Biochemist: The target is UPF0751 protein DSY4013 from Desulfitobacterium hafniense: MRIAIVGGQNHNQETYGKLLGKTGRVEIHFYDGIPKKHNKRNLEKLIKDVDLVIVILGACSHASMWDTKKAAKKCHKEVLFSRGIGISSIVKQIAGKLAYTA

The starting design is an 85-residue minibinder: MIEVPREYEEVRVKGGARIFVYRDGDTYNAVAEDADGFRFILNAGARSVREAVELALFLMADEEGTVHDYELSDGRKDTYRIEPQ

The predicted pose of the binder on its target:
């Protein structure tokens, strides 16, 4: 399972990896949630390559939140918006998805 | 694929969207479904049903200035307008 985290910083990748364990079932990619040149096209390309998009509210501009939702809808990808900023909370939600899809 | 917990409050939005608000401990979360049937999960941590609803409506919008009319399960109606940034 490939997961994009929008609004998260990539220095958290090791923490997510440790908390999710060595399942070999999860690959996490971070996207900073700041609008960039060609943002919409790049966002769709990113989202097409993942199974789940997680958007961290408050770490992401409103424009990026809407663009991410629109891209996920267009690409038929599941999106989860999280107001909780705790890494353990997000990991618990990811773990629930893994158990469901197993 | 996106499951709604067994105990929820369904909020109907003018135009056909729905928001399923459910309690998680001391807070509220939601599953939102737009008029095209696309669902997303909102782990809102909201302190009220109305807060969870309005966050979901904010995220459901495609642009600033969107206006949503909605009805709570007890029949109360309200309007949410997304403010420009």
């Amino acid at each position: 399972m490939r997961i994009a985290i929008v609004g998260g910083q990539n220095h958290n990748q090791e923490t997510y990896g440790k908390l999710l364990g060595k399942t070999g079932r999860v690959e996490i990619h971070f996207y900073d949630g700041i609008p960039k040149k060609h943002n919409k096209r790049n966002l769709e390309k990113l989202i097409k390559d993942v199974d789940l998009v997680i958007v961290i509210l408050g770490a992401c501009s409103h424009a990026s939140m809407w663009d991410t939702k629109k891209a996920a809808k267009k690409c038929h990808k599941e999106v989860l918006f999280s107001r909780g900023i705790g890494i353990s909370s997000i990991v618990k939600q990811i773990a629930g998805k893994l158990a469901y899809t197993a | 694929m996106i499951e709604v917990p067994r105990e929820y409050e369904e909020v109907r939005v003018k135009g056909g969207a729905r928001i399923f608000v459910y309690r998680d401990g001391d807070t509220y979360n939601a599953v939102a479904e737009d008029a095209d049937g696309f669902r997303f999960i909102l782990n809102a941590g909201a302190r009220s049903v109305r807060e969870a609803v309005e966050l979901a409506l904010f995220l459901m919008a495609d642009e600033e200035g969107t206006v949503h009319d909605y009805e709570l399960s007890d029949g109360r109606k309200d309007t949410y307008r997304i403010e420009p940034q």

Where do they meet?

Structural biologist: Every structure and binding outcome here is a computed prediction, with nothing measured. The binder's fourth strand pairs with the target's V79 to R83 stretch through backbone hydrogen bonds. Its helix covers target L57, H62, M65, W66 and F81, while its acidic residues meet target K69, K73 and R83.

Biochemist: Taking that as the current lead, what do F40M and E64D do?

Structural biologist: Predicted binding is about the same, so neither stays. On the strand, methionine keeps phenylalanine's contacts with target V79 and F81 and adds K69. In the loop after the helix, the shorter acid still touches target W66 and gains a hydrogen bond to H62.

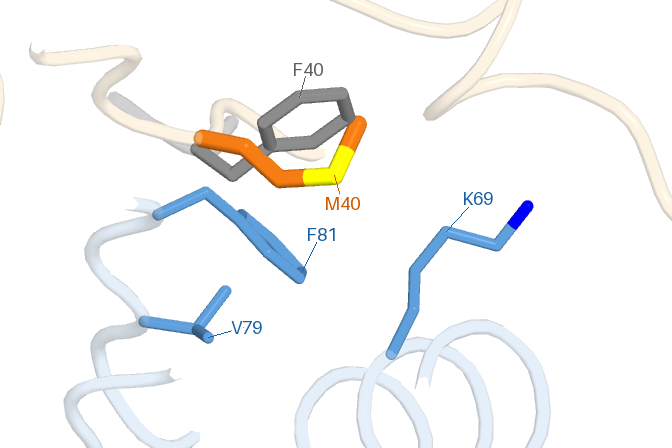
F40M beside target K69, V79 and F81, with the old side chain gray, the new one orange and target residues blue. Each close-up shows one of several predicted models, with close polar atoms joined by dashes; some don't hold up in repeat predictions, and the text doesn't count them.

Biochemist: How about A32V, F38Y, I41V and R50I?

Structural biologist: They are predicted to be harmless, but aren't kept. On the strand, Y38 trades contact with target A72 for a hydrogen bond to the K77 backbone. V41 preserves the strand pairing, which uses main-chain atoms. Binder positions 32 and 50 have no lasting target contact either way.

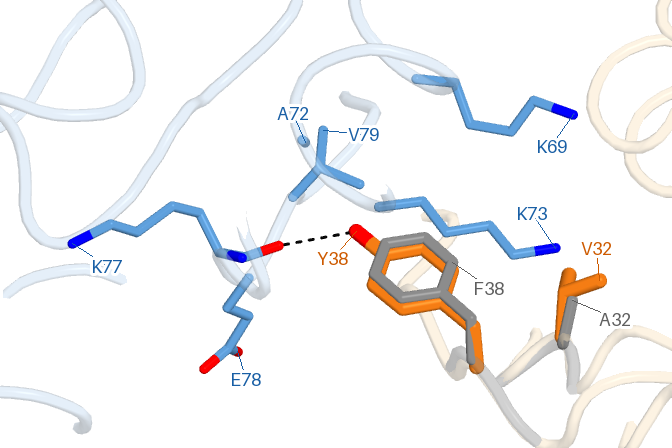
F38Y and A32V, with target A72, K73, K77 and V79.

Biochemist: And F58M with E64D?

Structural biologist: Predicted binding is stronger, and this mutant becomes the current lead. In the helix, F58 lies against target H62 and W66, whereas M58 lies against H62 and M65, keeping the backbone hydrogen bond to W66. Binder D64 exchanges contact with target W66 for a hydrogen bond to H62. Flexible methionine may fit better than a rigid ring, though neither change is isolated.

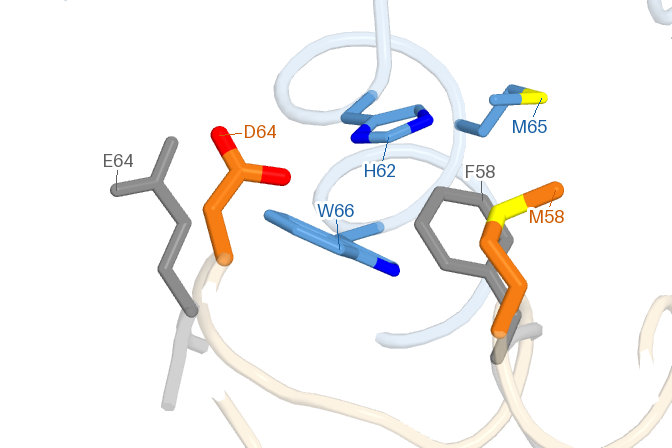
F58M and E64D near target H62, M65 and W66.

Biochemist: What if F40M and L55V are added?

Structural biologist: Expected affinity hardly moves, and the current lead stands. Either residue at 40 touches target K69, V79 and F81, and either at helix position 55 touches target R83.

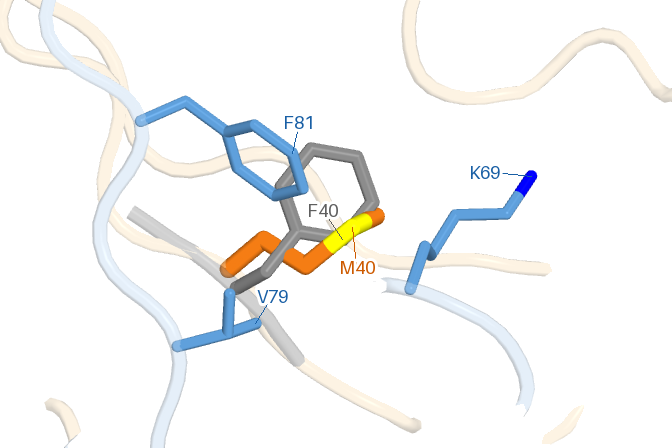
F40M with target K69, V79 and F81.

Biochemist: And F40M alone?

Structural biologist: It is computed to be neutral and isn't retained. Methionine covers the same target residues, suggesting that this patch doesn't require an aromatic ring.

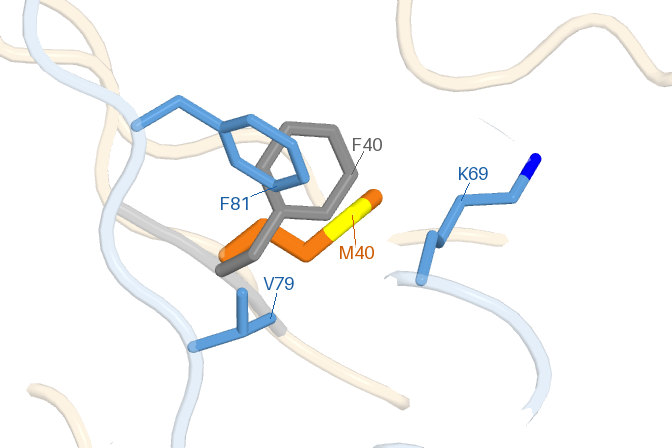
F40M facing target K69, V79 and F81.

Biochemist: What about F38I, L55Q, A61T and D62W?

Structural biologist: They are expected to reduce affinity sharply and are dropped. In the current lead, F38 covers target A72, K73 and V79, L55 meets R83, and loop residues A61 and D62 engage W66 and K70, respectively. The mutant can't be placed reliably, so contacts can't identify the cause, although removing D62's salt bridge may contribute.

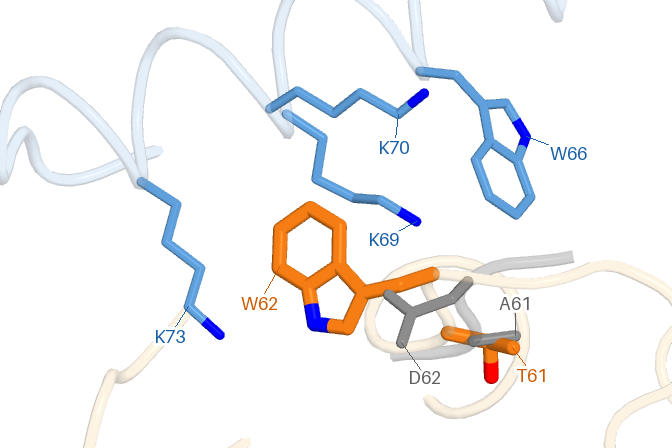
D62W and A61T near target W66, K69 and K70, with the old binder overlaid on the new pose.

Biochemist: R6K with L55I?

Structural biologist: Predicted binding stays level, so neither is adopted. Isoleucine meets target R83 as leucine does, and neither basic residue at loop position 6 steadily touches the target.

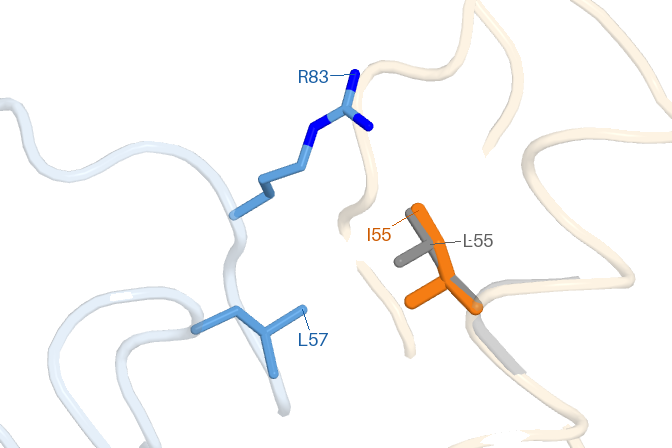
L55I beside target L57 and R83.

Biochemist: How do F40V, G45Y, D62R and E63I fare?

Structural biologist: This set is expected to hurt and is discarded. The smaller V40 loses target K69, and Y45 hydrogen-bonds to target Q93 where glycine's backbone bonds to R83. R62 gives up the salt bridge to target K70 for contact with W66, I63 meets target H62, and binder M58 loses its hold on the target helix. A positive charge near the target's lysines may unsettle this loop.

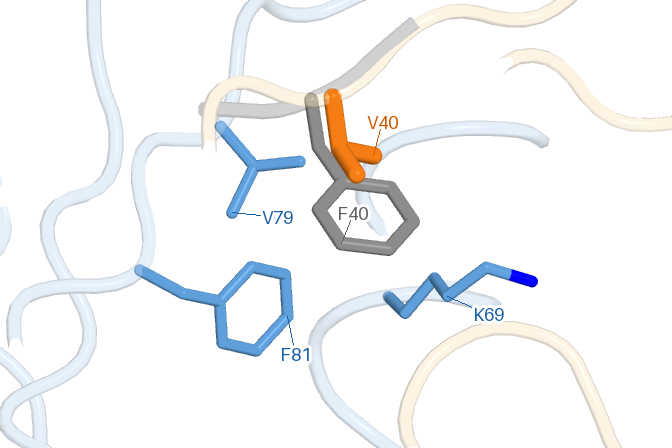
F40V with target K69, V79 and F81.

Biochemist: And D64E with I82V?

Structural biologist: The pair is predicted to be harmless, leaving the current lead in place. Both acids hydrogen-bond to target H62, and valine on the sixth strand keeps isoleucine's contact with target W66. Tolerance of glutamate suggests that F58M matters more than E64D.

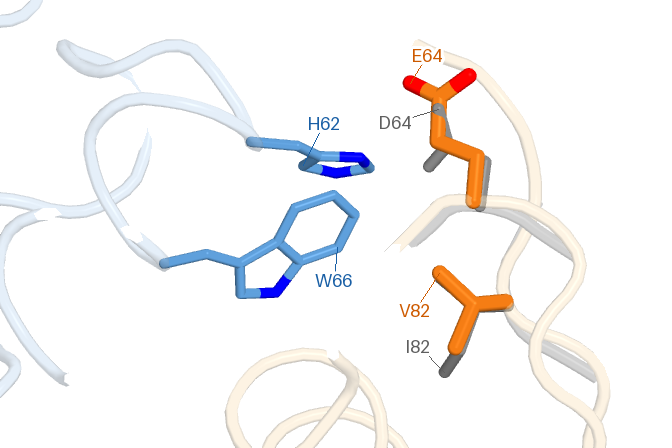
D64E and I82V near target H62 and W66.

Biochemist: What of M1S, E3R, F40M and L59I?

Structural biologist: Together they are expected to enhance affinity, and all enter the current lead. Position 1 stays free, R3 gains contact with target Y100, and M40 keeps phenylalanine's partners. In the helix, I59 retains target F81 and the backbone bond to K69 but loses L57 and M65. Binder D62 gains a salt bridge to target K69. These contacts don't reveal which change is responsible.

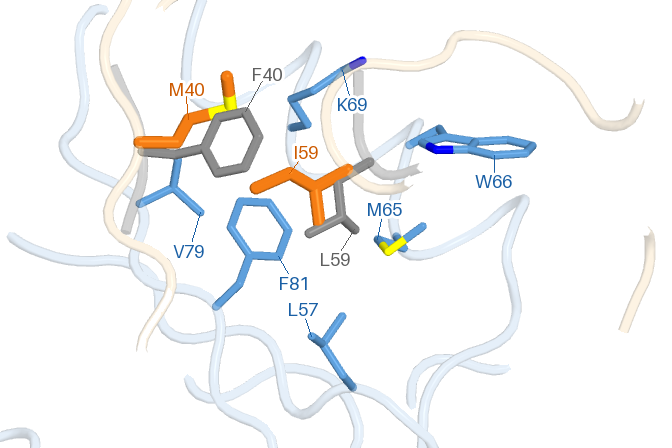
L59I and F40M among target L57, M65, K69, V79 and F81.

Biochemist: What does F38W do?

Structural biologist: Computed binding is much the same, so phenylalanine stays. The larger ring adds target K69 and A72 to K73 and V79, with no evident benefit from the extra coverage.

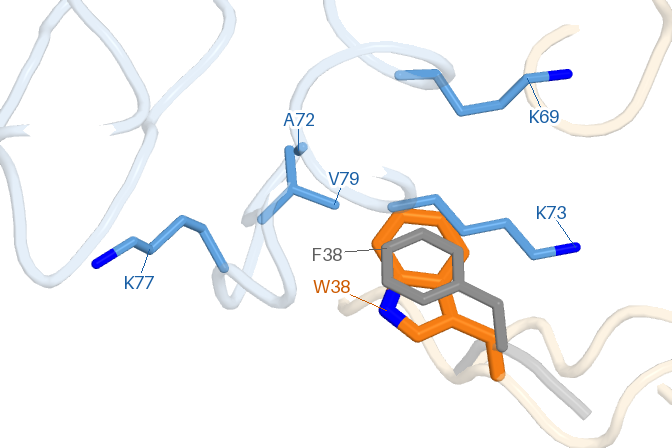
F38W beside target K69, A72, K73 and V79.

Biochemist: And L55V by itself?

Structural biologist: It is expected to help slightly and joins the current lead. Leucine now only grazes target R83, while the more compact valine rests against it. Since the earlier mutant containing L55V is neutral, this small benefit may depend on the surrounding helix.

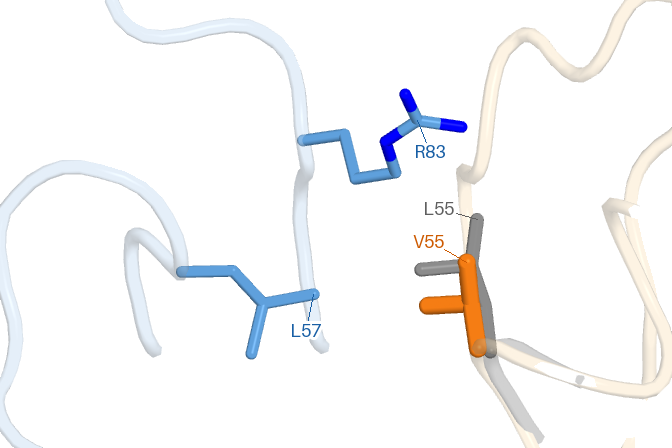
L55V with target L57 and R83.

Biochemist: How about I2N, F38Y, V55W and I82T?

Structural biologist: Predicted binding is weaker, so none stays. N2 still touches target E78, and Y38 again exchanges target A72 for the K77 backbone. W55 adds target L57, but T82 loses W66, and binder M58 loses M65 and its bond to W66. Bulk at 55 or polarity at 82 might disturb the fit against the target helix.

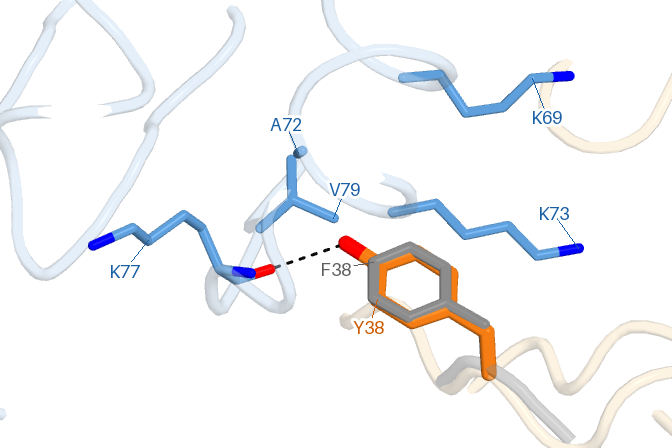
F38Y near target A72, K73, K77 and V79.

Biochemist: D62Y and D64V?

Structural biologist: They are computed to be unfavorable and are left out. Tyrosine touches target H62 and W66 but forfeits the K69 salt bridge. Valine loses both the hydrogen bond to target H62 and contact with W66, and binder M58 loosens too. The loop's acids plausibly help seat the neighboring helix.

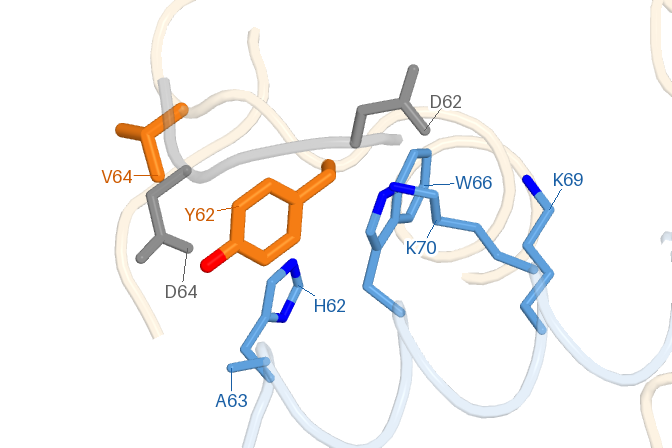
D62Y and D64V with target H62, W66, K69 and K70.

Biochemist: What happens with A44D, V55Q, M58I and Q85S?

Structural biologist: Predicted binding is far weaker, and the mutant is rejected. Just past the strand, D44 extends beyond alanine's partner, target R83, to S82, G84 and Q93, yet binder N43 loses its backbone pairing with target F81. Q55 still meets target R83, I58 loses L57, H62 and M65, and terminal S85 loses hydrogen bonds to the target's C60 and H62 backbone. Disturbed pairing and poorer helix contact could both contribute.

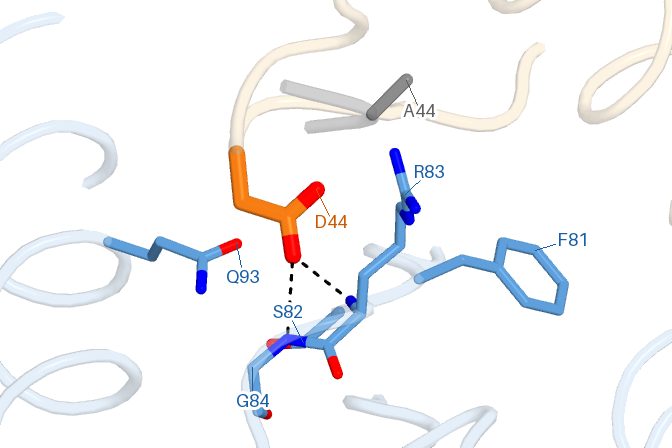
A44D near target S82, R83, G84 and Q93, with the old binder overlaid on the new pose.

Biochemist: And M40F?

Structural biologist: Expected affinity is essentially unchanged, so methionine remains. Phenylalanine loses target K69 but still covers the hydrophobic V79 and F81, which seems sufficient.

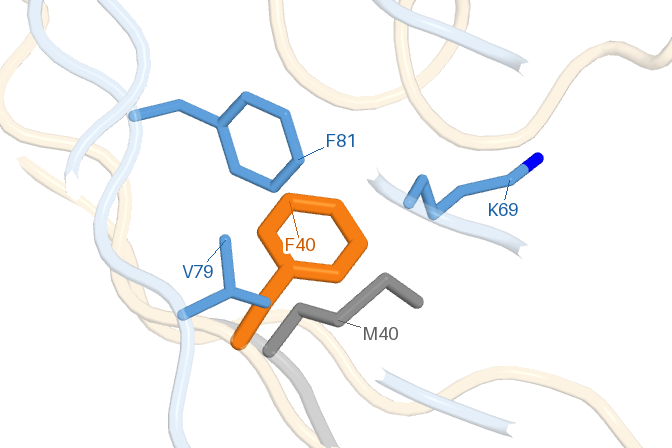
M40F beside target K69, V79 and F81.

Biochemist: Which design is best overall?

Structural biologist: The one carrying M1S, E3R, F40M, L55V, F58M, L59I and E64D, with a confidently modelled interface and far stronger predicted binding than the start: SIRVPREYEEVRVKGGARIFVYRDGDTYNAVAEDADGFRMILNAGARSVREAVEVALMIMADEDGTVHDYELSDGRKDTYRIEPQ

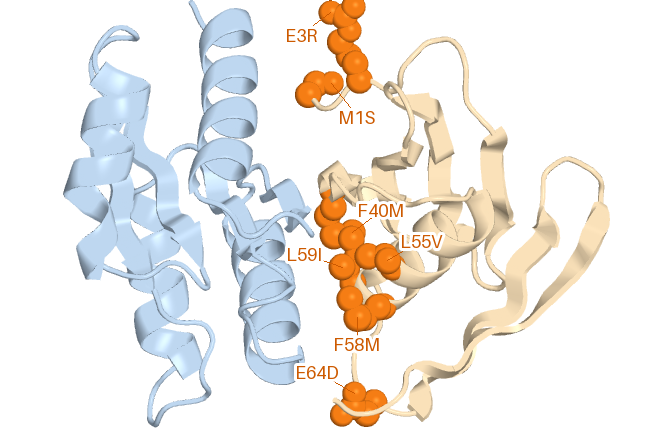
The final complex, with the target pale blue, the binder pale orange and side chains that differ from the start as orange spheres.

Biochemist: So what does this target want from a binder?

Structural biologist: The predictions favor intact backbone pairing from binder positions 41 and 43 to target V79, F81 and R83. Alongside it, they suit an aromatic residue at 38 and either methionine or phenylalanine at 40. On the binder's helix, they favor flexible methionine at 58 and, slightly, compact valine at 55, with a hydrophobic residue such as isoleucine at 59. Acids at 34, 36, 51 and 62 complement the target's lysines and R83, and either acid at 64 can reach target H62.

The predictions argue against stripping the acids from 62 and 64, putting tryptophan or glutamine at 55, or introducing aspartate at 44 or isoleucine at 58. Each of those warnings comes from combined changes, so individual blame remains uncertain.